Researcher: The target is a BrxA/BrxB family bacilliredoxin from Bacilli: MVYDSPIFLEIIQPMRKELTEIGFQELRSSDDVESAFAEKGITLCVVNSICGCAAGIARPAVAQAIAEGPKPDHMVTVFAGQDVEATQKARTYFKGYAPSSPSIAVLKDGNFVTLIERQQIEGHTTDDVKQKVQHALSQVQ

The starting design is an 80-residue minibinder: DRLFERRAEEFLDLLEELEERYDEMSEEGKRQFKNMVKHAVRFLMRKFREKYESGELSRQERRQKKRLIRFARRFRRKAQ

Here is the predicted structure of the unmutated complex.
Amino acid sequence: MVYDSPIFLEIIQPMRKELTEIGFQELRSSDDVESAFAEKGITLCVVNSICGCAAGIARPAVAQAIAEGPKPDHMVTVFAGQDVEATQKARTYFKGYAPSSPSIAVLKDGNFVTLIERQQIEGHTTDDVKQKVQHALSQVQ
Amino acid sequence: DRLFERRAEEFLDLLEELEERYDEMSEEGKRQFKNMVKHAVRFLMRKFREKYESGELSRQERRQKKRLIRFARRFRRKAQ
């Protein structure tokens, strides 16, 4: 499949590294997601994407938000379109929301709390999205 | 080198196979494929340019570059 090709894997690797370098754990399977989302504490989950607003807004905003605080206990990510099984599993937790990428979810003690959807990211500033992430994390402290 | 040449050939084949089924994709699938094509074209064109500037662009890779350009123009019209 084209999404498994060496060329495409090379294209997306920097997009993965942008999150893993700041402490995000990549979830690659349904089991990975199930285990991660069951953890006690605050979990921040980024639905990563190859789209421009993920690169220009979502990933930078998340990096700035966690650097400034409040911090989650767990930072995890699924890559939409690439890690399809994990992304689909994660989306089963986001009750009331249609599939959306990029997006940013907050969970508390294994329970889904809120999702910052693509429409709240695309066309907004990095500072706006940073503040949305900070607000969501503060609400579950 | 011949590894990149083989990988590029295989990748171009897969792009064209998926293009043939584009109209049957879900709306999310179409969006993801459009994004993938955009990034793949940018990546491959950069690699071809680098090889050209270093004198390492083979005859087959010149043909692959032309094939990629034709694909990108055709797909842009189809997906617009």
């Amino acid at each position: 499949m084209v999404y498994d090709s060496p060329i495409f894997l090379e294209i997306i690797q920097p997009m993965r590294k942008e999150l893993t370098e700041i402490g995000f754990q990549e979830l690659r399977s349904s089991d990975d997601v199930e285990s991660a989302f069951a953890e006690k504490g605050i979990t921040l989950c980024v639905v990563n994407s190859i789209c421009g607003c993920a690169a220009g807004i979502a990933r930078p905003a998340v990096a700035q938000a966690i650097a400034e605080g409040p911090k989650p206990d767990h930072m995890v990510t699924v890559f939409a379109g690439q890690d399809v099984e994990a992304t689909q599993k994660a989306r089963t937790y986001f009750k009331g929301y249609a599939p959306s990428s990029p997006s940013i979810a907050v969970l508390k003690d294994g329970n889904f709390v809120t999702l910052i959807e693509r429409q709240q990211i695309e066309g907004h500033t990095t500072d706006d999205v940073k503040q949305k992430v900070q607000h969501a994390l503060s609400q579950v402290q | 080198d011949r590894l990149f040449e083989r990988r590029a050939e295989e990748f171009l084949d897969l792009l064209e196979e998926l293009e043939e089924r584009y109209d049957e994709m879900s709306e999310e699938g179409k969006r993801q494929f459009k994004n993938m094509v955009k990034h793949a074209v940018r990546f491959l064109m950069r690699k071809f340019r680098e090889k050209y500037e270093s004198g390492e662009l083979s005859r087959q890779e010149r043909r692959q570059k032309k094939r990629l350009i034709r694909f990108a123009r055709r797909f842009r019209r189809k997906a617009q």

Where do they meet?

Modeller: Binder helix 1 lays Arg7, Phe11, Leu14 and Leu18 along the target's N-terminal stretch, around Val2 and Ile7. On helix 2, Met36, His39, Phe43 and Leu44 cover a largely hydrophobic target surface including Tyr3, Ile7, Phe8, Ile11 and Ile50, while Glu28 forms a salt bridge with target Arg91. These structures and binding effects are predictions, so experiments might show otherwise.

Researcher: With that as the baseline, what do R7K, L14F and L15I do?

Modeller: Predicted affinity decreases sharply. In the baseline, Arg7 rests on target Pro6 and Ile7, while Leu14 meets target Val2 and Leu15 grazes it. The mutant has no reliable placement, so its contacts cannot explain the loss.

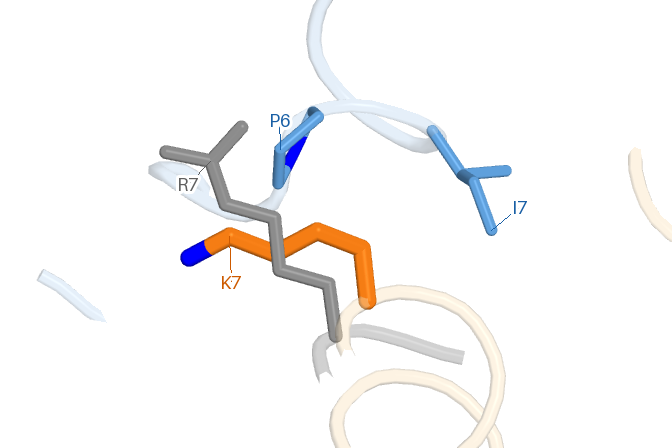
R7K beside target Pro6 and Ile7, with the old side chain gray, the new one orange and target residues blue. The close-ups each come from a single predicted structure, whose polar contacts are dashed; the text counts only contacts that most of the models share.

Researcher: What about F11Q, L15V and R31D?

Modeller: They are expected to hurt badly, and the docking becomes uncertain. Binder Phe11 normally covers target Val2, Ser5 and Ile7. Polar glutamine probably suits that patch poorly, though the other substitutions may contribute.

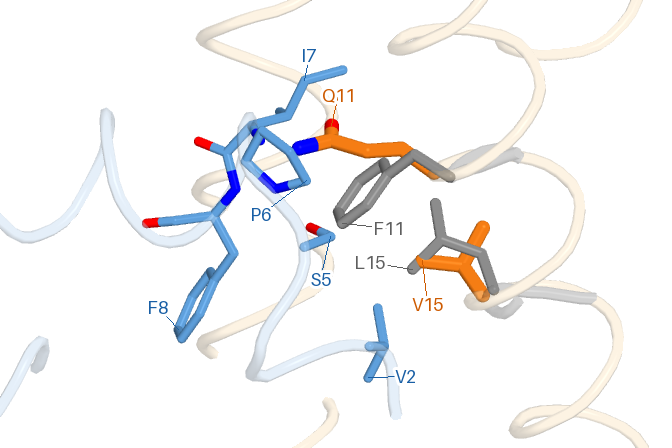
F11Q and L15V on the baseline pose, near target Val2, Ile7 and Phe8.

Researcher: And R7E with L14V?

Modeller: Predicted affinity decreases greatly, with no clear bound arrangement. The pair reverses a charge beside target Pro6 and Ile7 and shortens a side chain against target Val2. Either could matter.

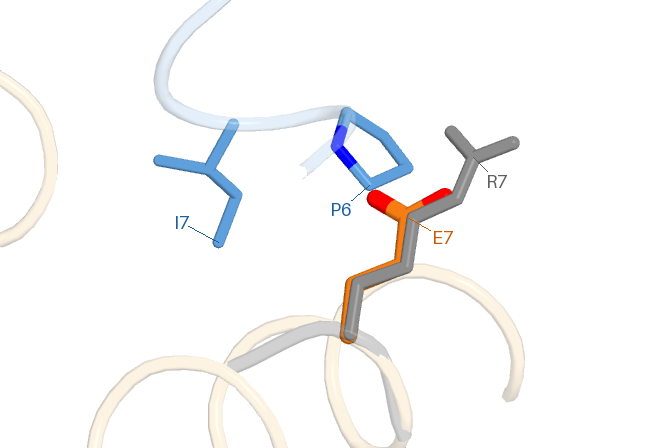
R7E on the baseline pose, beside target Pro6 and Ile7.

Researcher: How does the F11A, Q32S, H39N mutant fare?

Modeller: It is expected to hurt binding severely and cannot be placed reliably. It removes the rings of both Phe11 and His39, the latter a contact for target Ile11, Met15 and Ile50. Lost packing is a plausible cause.

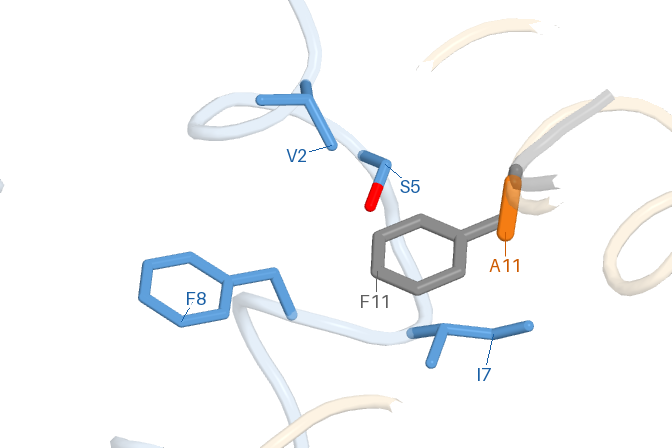
F11A on the baseline pose, near target Val2, Ser5, Ile7 and Phe8.

Researcher: What happens with F11Y, L15Q and E28M?

Modeller: Predicted affinity decreases steeply, leaving no trustworthy pose. Tyrosine and glutamine bring polar groups toward the greasy patch around target Val2, and methionine cannot keep the salt bridge to target Arg91. Both changes in chemistry may be costly.

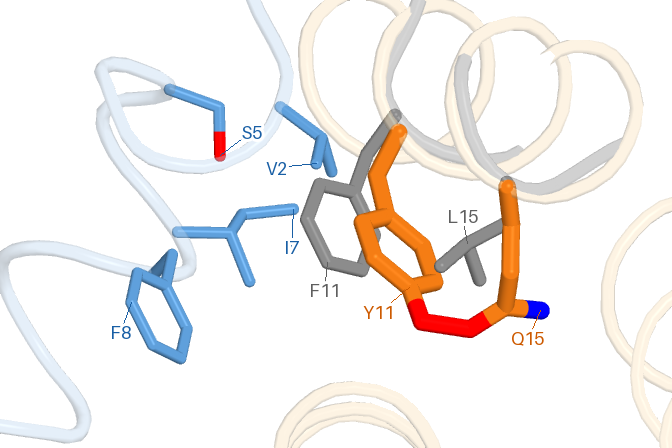
F11Y and L15Q on the baseline pose, near target Val2, Ile7 and Phe8.

Researcher: And E28N with A40V, on helix 2?

Modeller: The pair is expected to hurt greatly. Asparagine removes the charge facing target Arg91, while valine adds bulk where Ala40 grazes target Ile11. Without a dependable pose, either explanation is tentative.

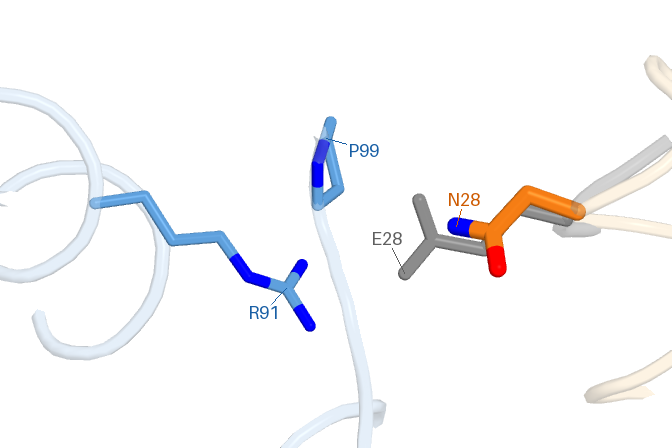
E28N on the baseline pose, near target Arg91 and Pro99.

Researcher: What of R7M, R31Q and F33E?

Modeller: Predicted affinity decreases sharply, and the placement is unresolved. Removing Arg31 might ease repulsion from target Arg118, but any benefit seems outweighed, perhaps by the charge replacing Phe33 near target Tyr3.

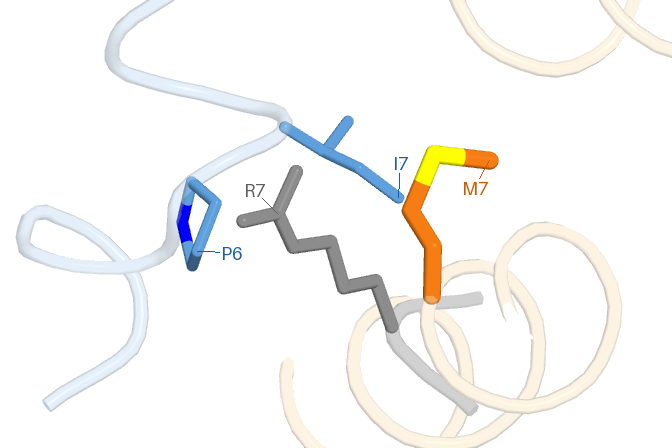
R7M on the baseline pose, beside target Pro6 and Ile7.

Researcher: How about F33L and M36L?

Modeller: These are expected to help, and both enter the baseline. Leu36 keeps methionine's contacts with target Val2, Tyr3 and Phe8, while position 33 loses its faint contact with Tyr3. The less flexible leucine may fit that hydrophobic patch better than Met36, but neither substitution is isolated.

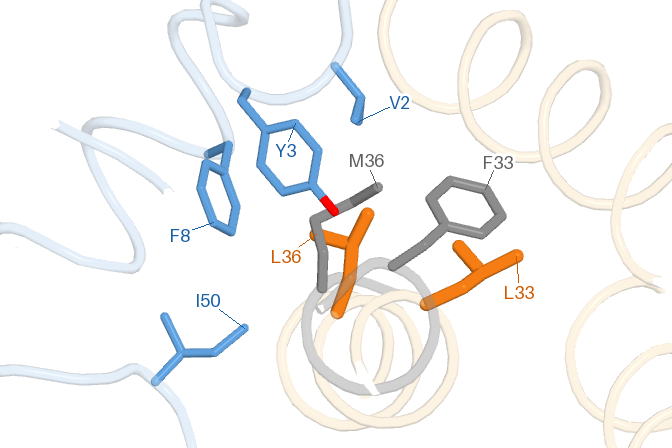
M36L and F33L with target Val2, Tyr3, Phe8 and Ile50.

Researcher: From there, what do R7K, A8I and L36N do?

Modeller: Predicted affinity decreases greatly, with no convincing docking. Asparagine at 36 would put an amide against target Val2, Tyr3 and Phe8, probably a poor exchange for leucine. The substitutions near target Ile7 may also contribute.

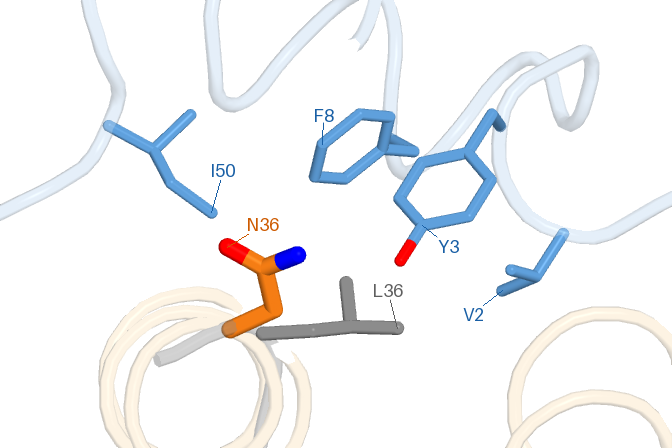
L36N on the baseline pose, near target Val2, Tyr3, Phe8 and Ile50.

Researcher: And L15M, R31L and F43Y?

Modeller: Together they are expected to hurt. Tyr43 retains contact with target Ile7, Glu10 and Ile11 and adds a hydrogen bond to Glu10. However, Leu31 only brushes target Arg118, where arginine sits snugly, which may offset that gain. Position 15 stays marginal.

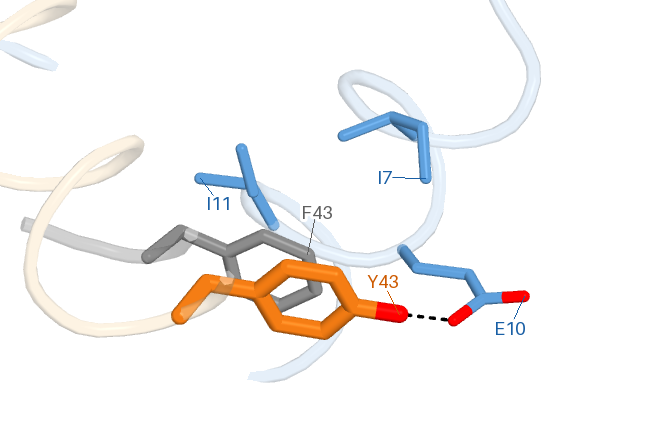
F43Y against target Ile7, Glu10 and Ile11.

Researcher: What about A8L, R31W and K47R?

Modeller: Predicted affinity decreases. Trp31 lies against target Cys51 and Arg118, Arg47 preserves lysine's salt bridge to target Glu10, and Leu8 stays peripheral. Yet His39 loses its packing with target Ile11, and Phe43 with target Ile7, suggesting that helix 2 sits less well.

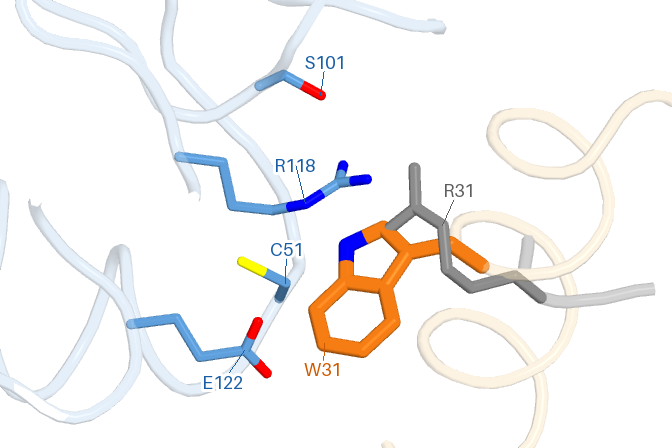
R31W among target Cys51, Ser101, Arg118 and Glu122.

Researcher: How do R7N, L14G and N35D fare?

Modeller: Predicted affinity increases, making this mutant the baseline. Asn7 still meets target Pro6 and Ile7, Asp35 still meets target Ile50 and Cys51, and Gly14 largely gives up target Met1 and Val2. Binder Phe11 trades target Ser5 for Phe8, possibly a better hydrophobic match, though the contacts offer no clear explanation.

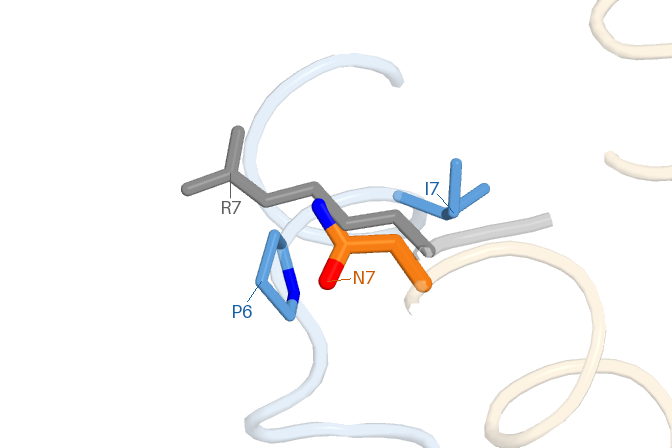
R7N beside target Pro6 and Ile7.

Researcher: What follows from N7W, Q32T and H39F?

Modeller: They are expected to hurt severely, and no reliable pose emerges. Phenylalanine cannot reproduce the hydrogen bond from His39 to the backbone of target Ile50, yet still needs room for a ring. Tryptophan may also crowd target Pro6 and Ile7.

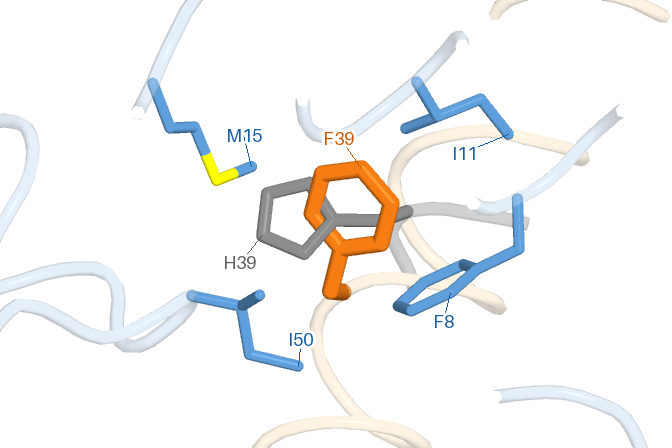
H39F among target Phe8, Ile11, Met15 and Ile50.

Researcher: And R31Q, Q32L and H39A?

Modeller: This set is expected to help and joins the baseline. Gln31 stays against target Arg118 without the like charge, and binder Asp35 gains a salt bridge to that arginine. Leu32 settles onto target loop residues Ala80 and Gly81, where glutamine hardly engages. Ala39 keeps only the packing with target Ile50, so histidine's hydrogen bond appears dispensable in this combination.

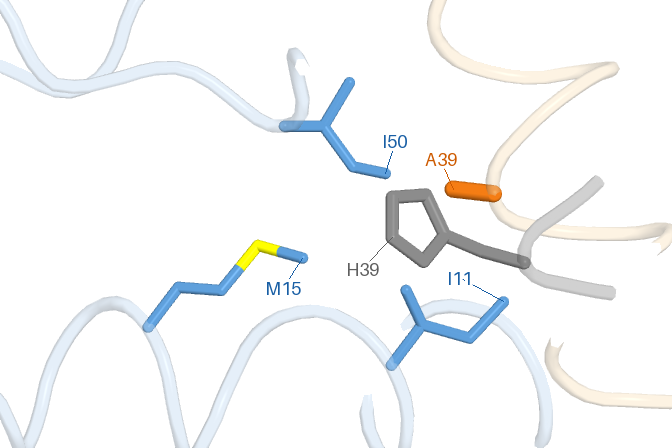
H39A near target Ile11, Met15 and Ile50.

Researcher: What do L15A and E28L do?

Modeller: Predicted affinity decreases steeply. Leu28 still touches target Pro99 but loses the salt bridge to Arg91, while position 15 still skims target Val2. Binder Phe11 and Leu32 also lose target Phe8 and Ala80, respectively. The missing charge pair is a likely cause, though L15A could contribute.

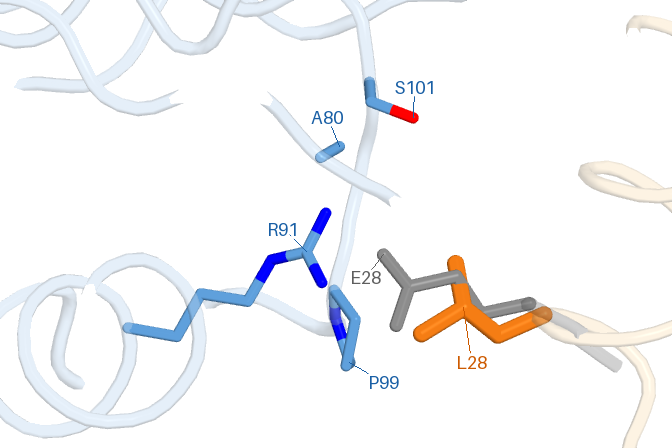
E28L with target Ala80, Arg91, Pro99 and Ser101.

Researcher: How about F11N, E28K and L44V?

Modeller: They are expected to hurt greatly, leaving the binding position uncertain. Lysine would face target Arg91 with a like charge, and the other substitutions probably strip hydrophobic cover from target Ile7.

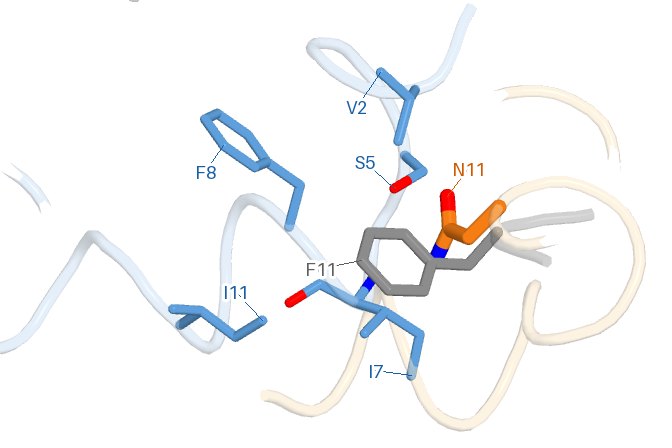
F11N on the baseline pose, near target Val2, Ile7 and Phe8.

Researcher: Which design comes out best overall?

Modeller: The one carrying R7N, L14G, R31Q, Q32L, F33L, N35D, M36L and H39A, with a confidently modelled interface and predicted affinity far above the start: DRLFERNAEEFLDGLEELEERYDEMSEEGKQLLKDLVKAAVRFLMRKFREKYESGELSRQERRQKKRLIRFARRFRRKAQ

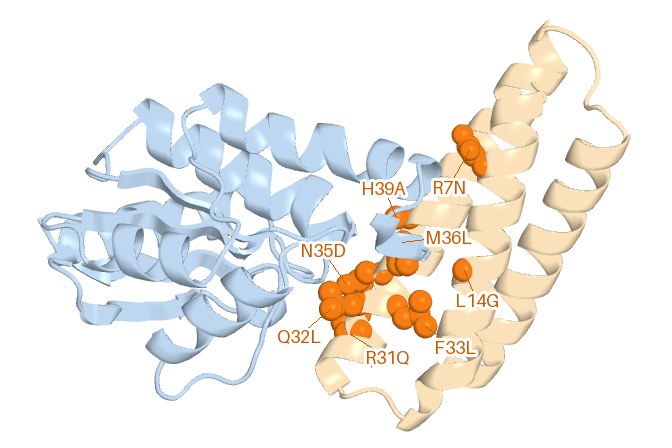
The final complex, with the target pale blue, the binder pale orange and side chains differing from the start as orange spheres.

Researcher: What does this target want from a binder?

Modeller: The predictions favor a hydrophobic center, with binder Phe11, Leu18, Leu36, Phe43 and Leu44 covering target Val2, Tyr3, Ile7, Phe8 and Ile11. Around it they favor complementary charges: binder Glu28 with target Arg91, Asp35 with target Arg118, and Lys47 with target Glu10. Beside the target's loops, neutral Gln31, nonpolar Leu32 and small Ala39 do well as a group.

They argue against replacing binder Phe11, removing the negative charge at 28 or putting a polar residue at 36, since every such mutant is expected to bind far more weakly. Each carries other substitutions too, so these preferences remain inferences. An added hydrogen bond or a larger side chain is also no guarantee, and is best judged by whether the surrounding packing survives.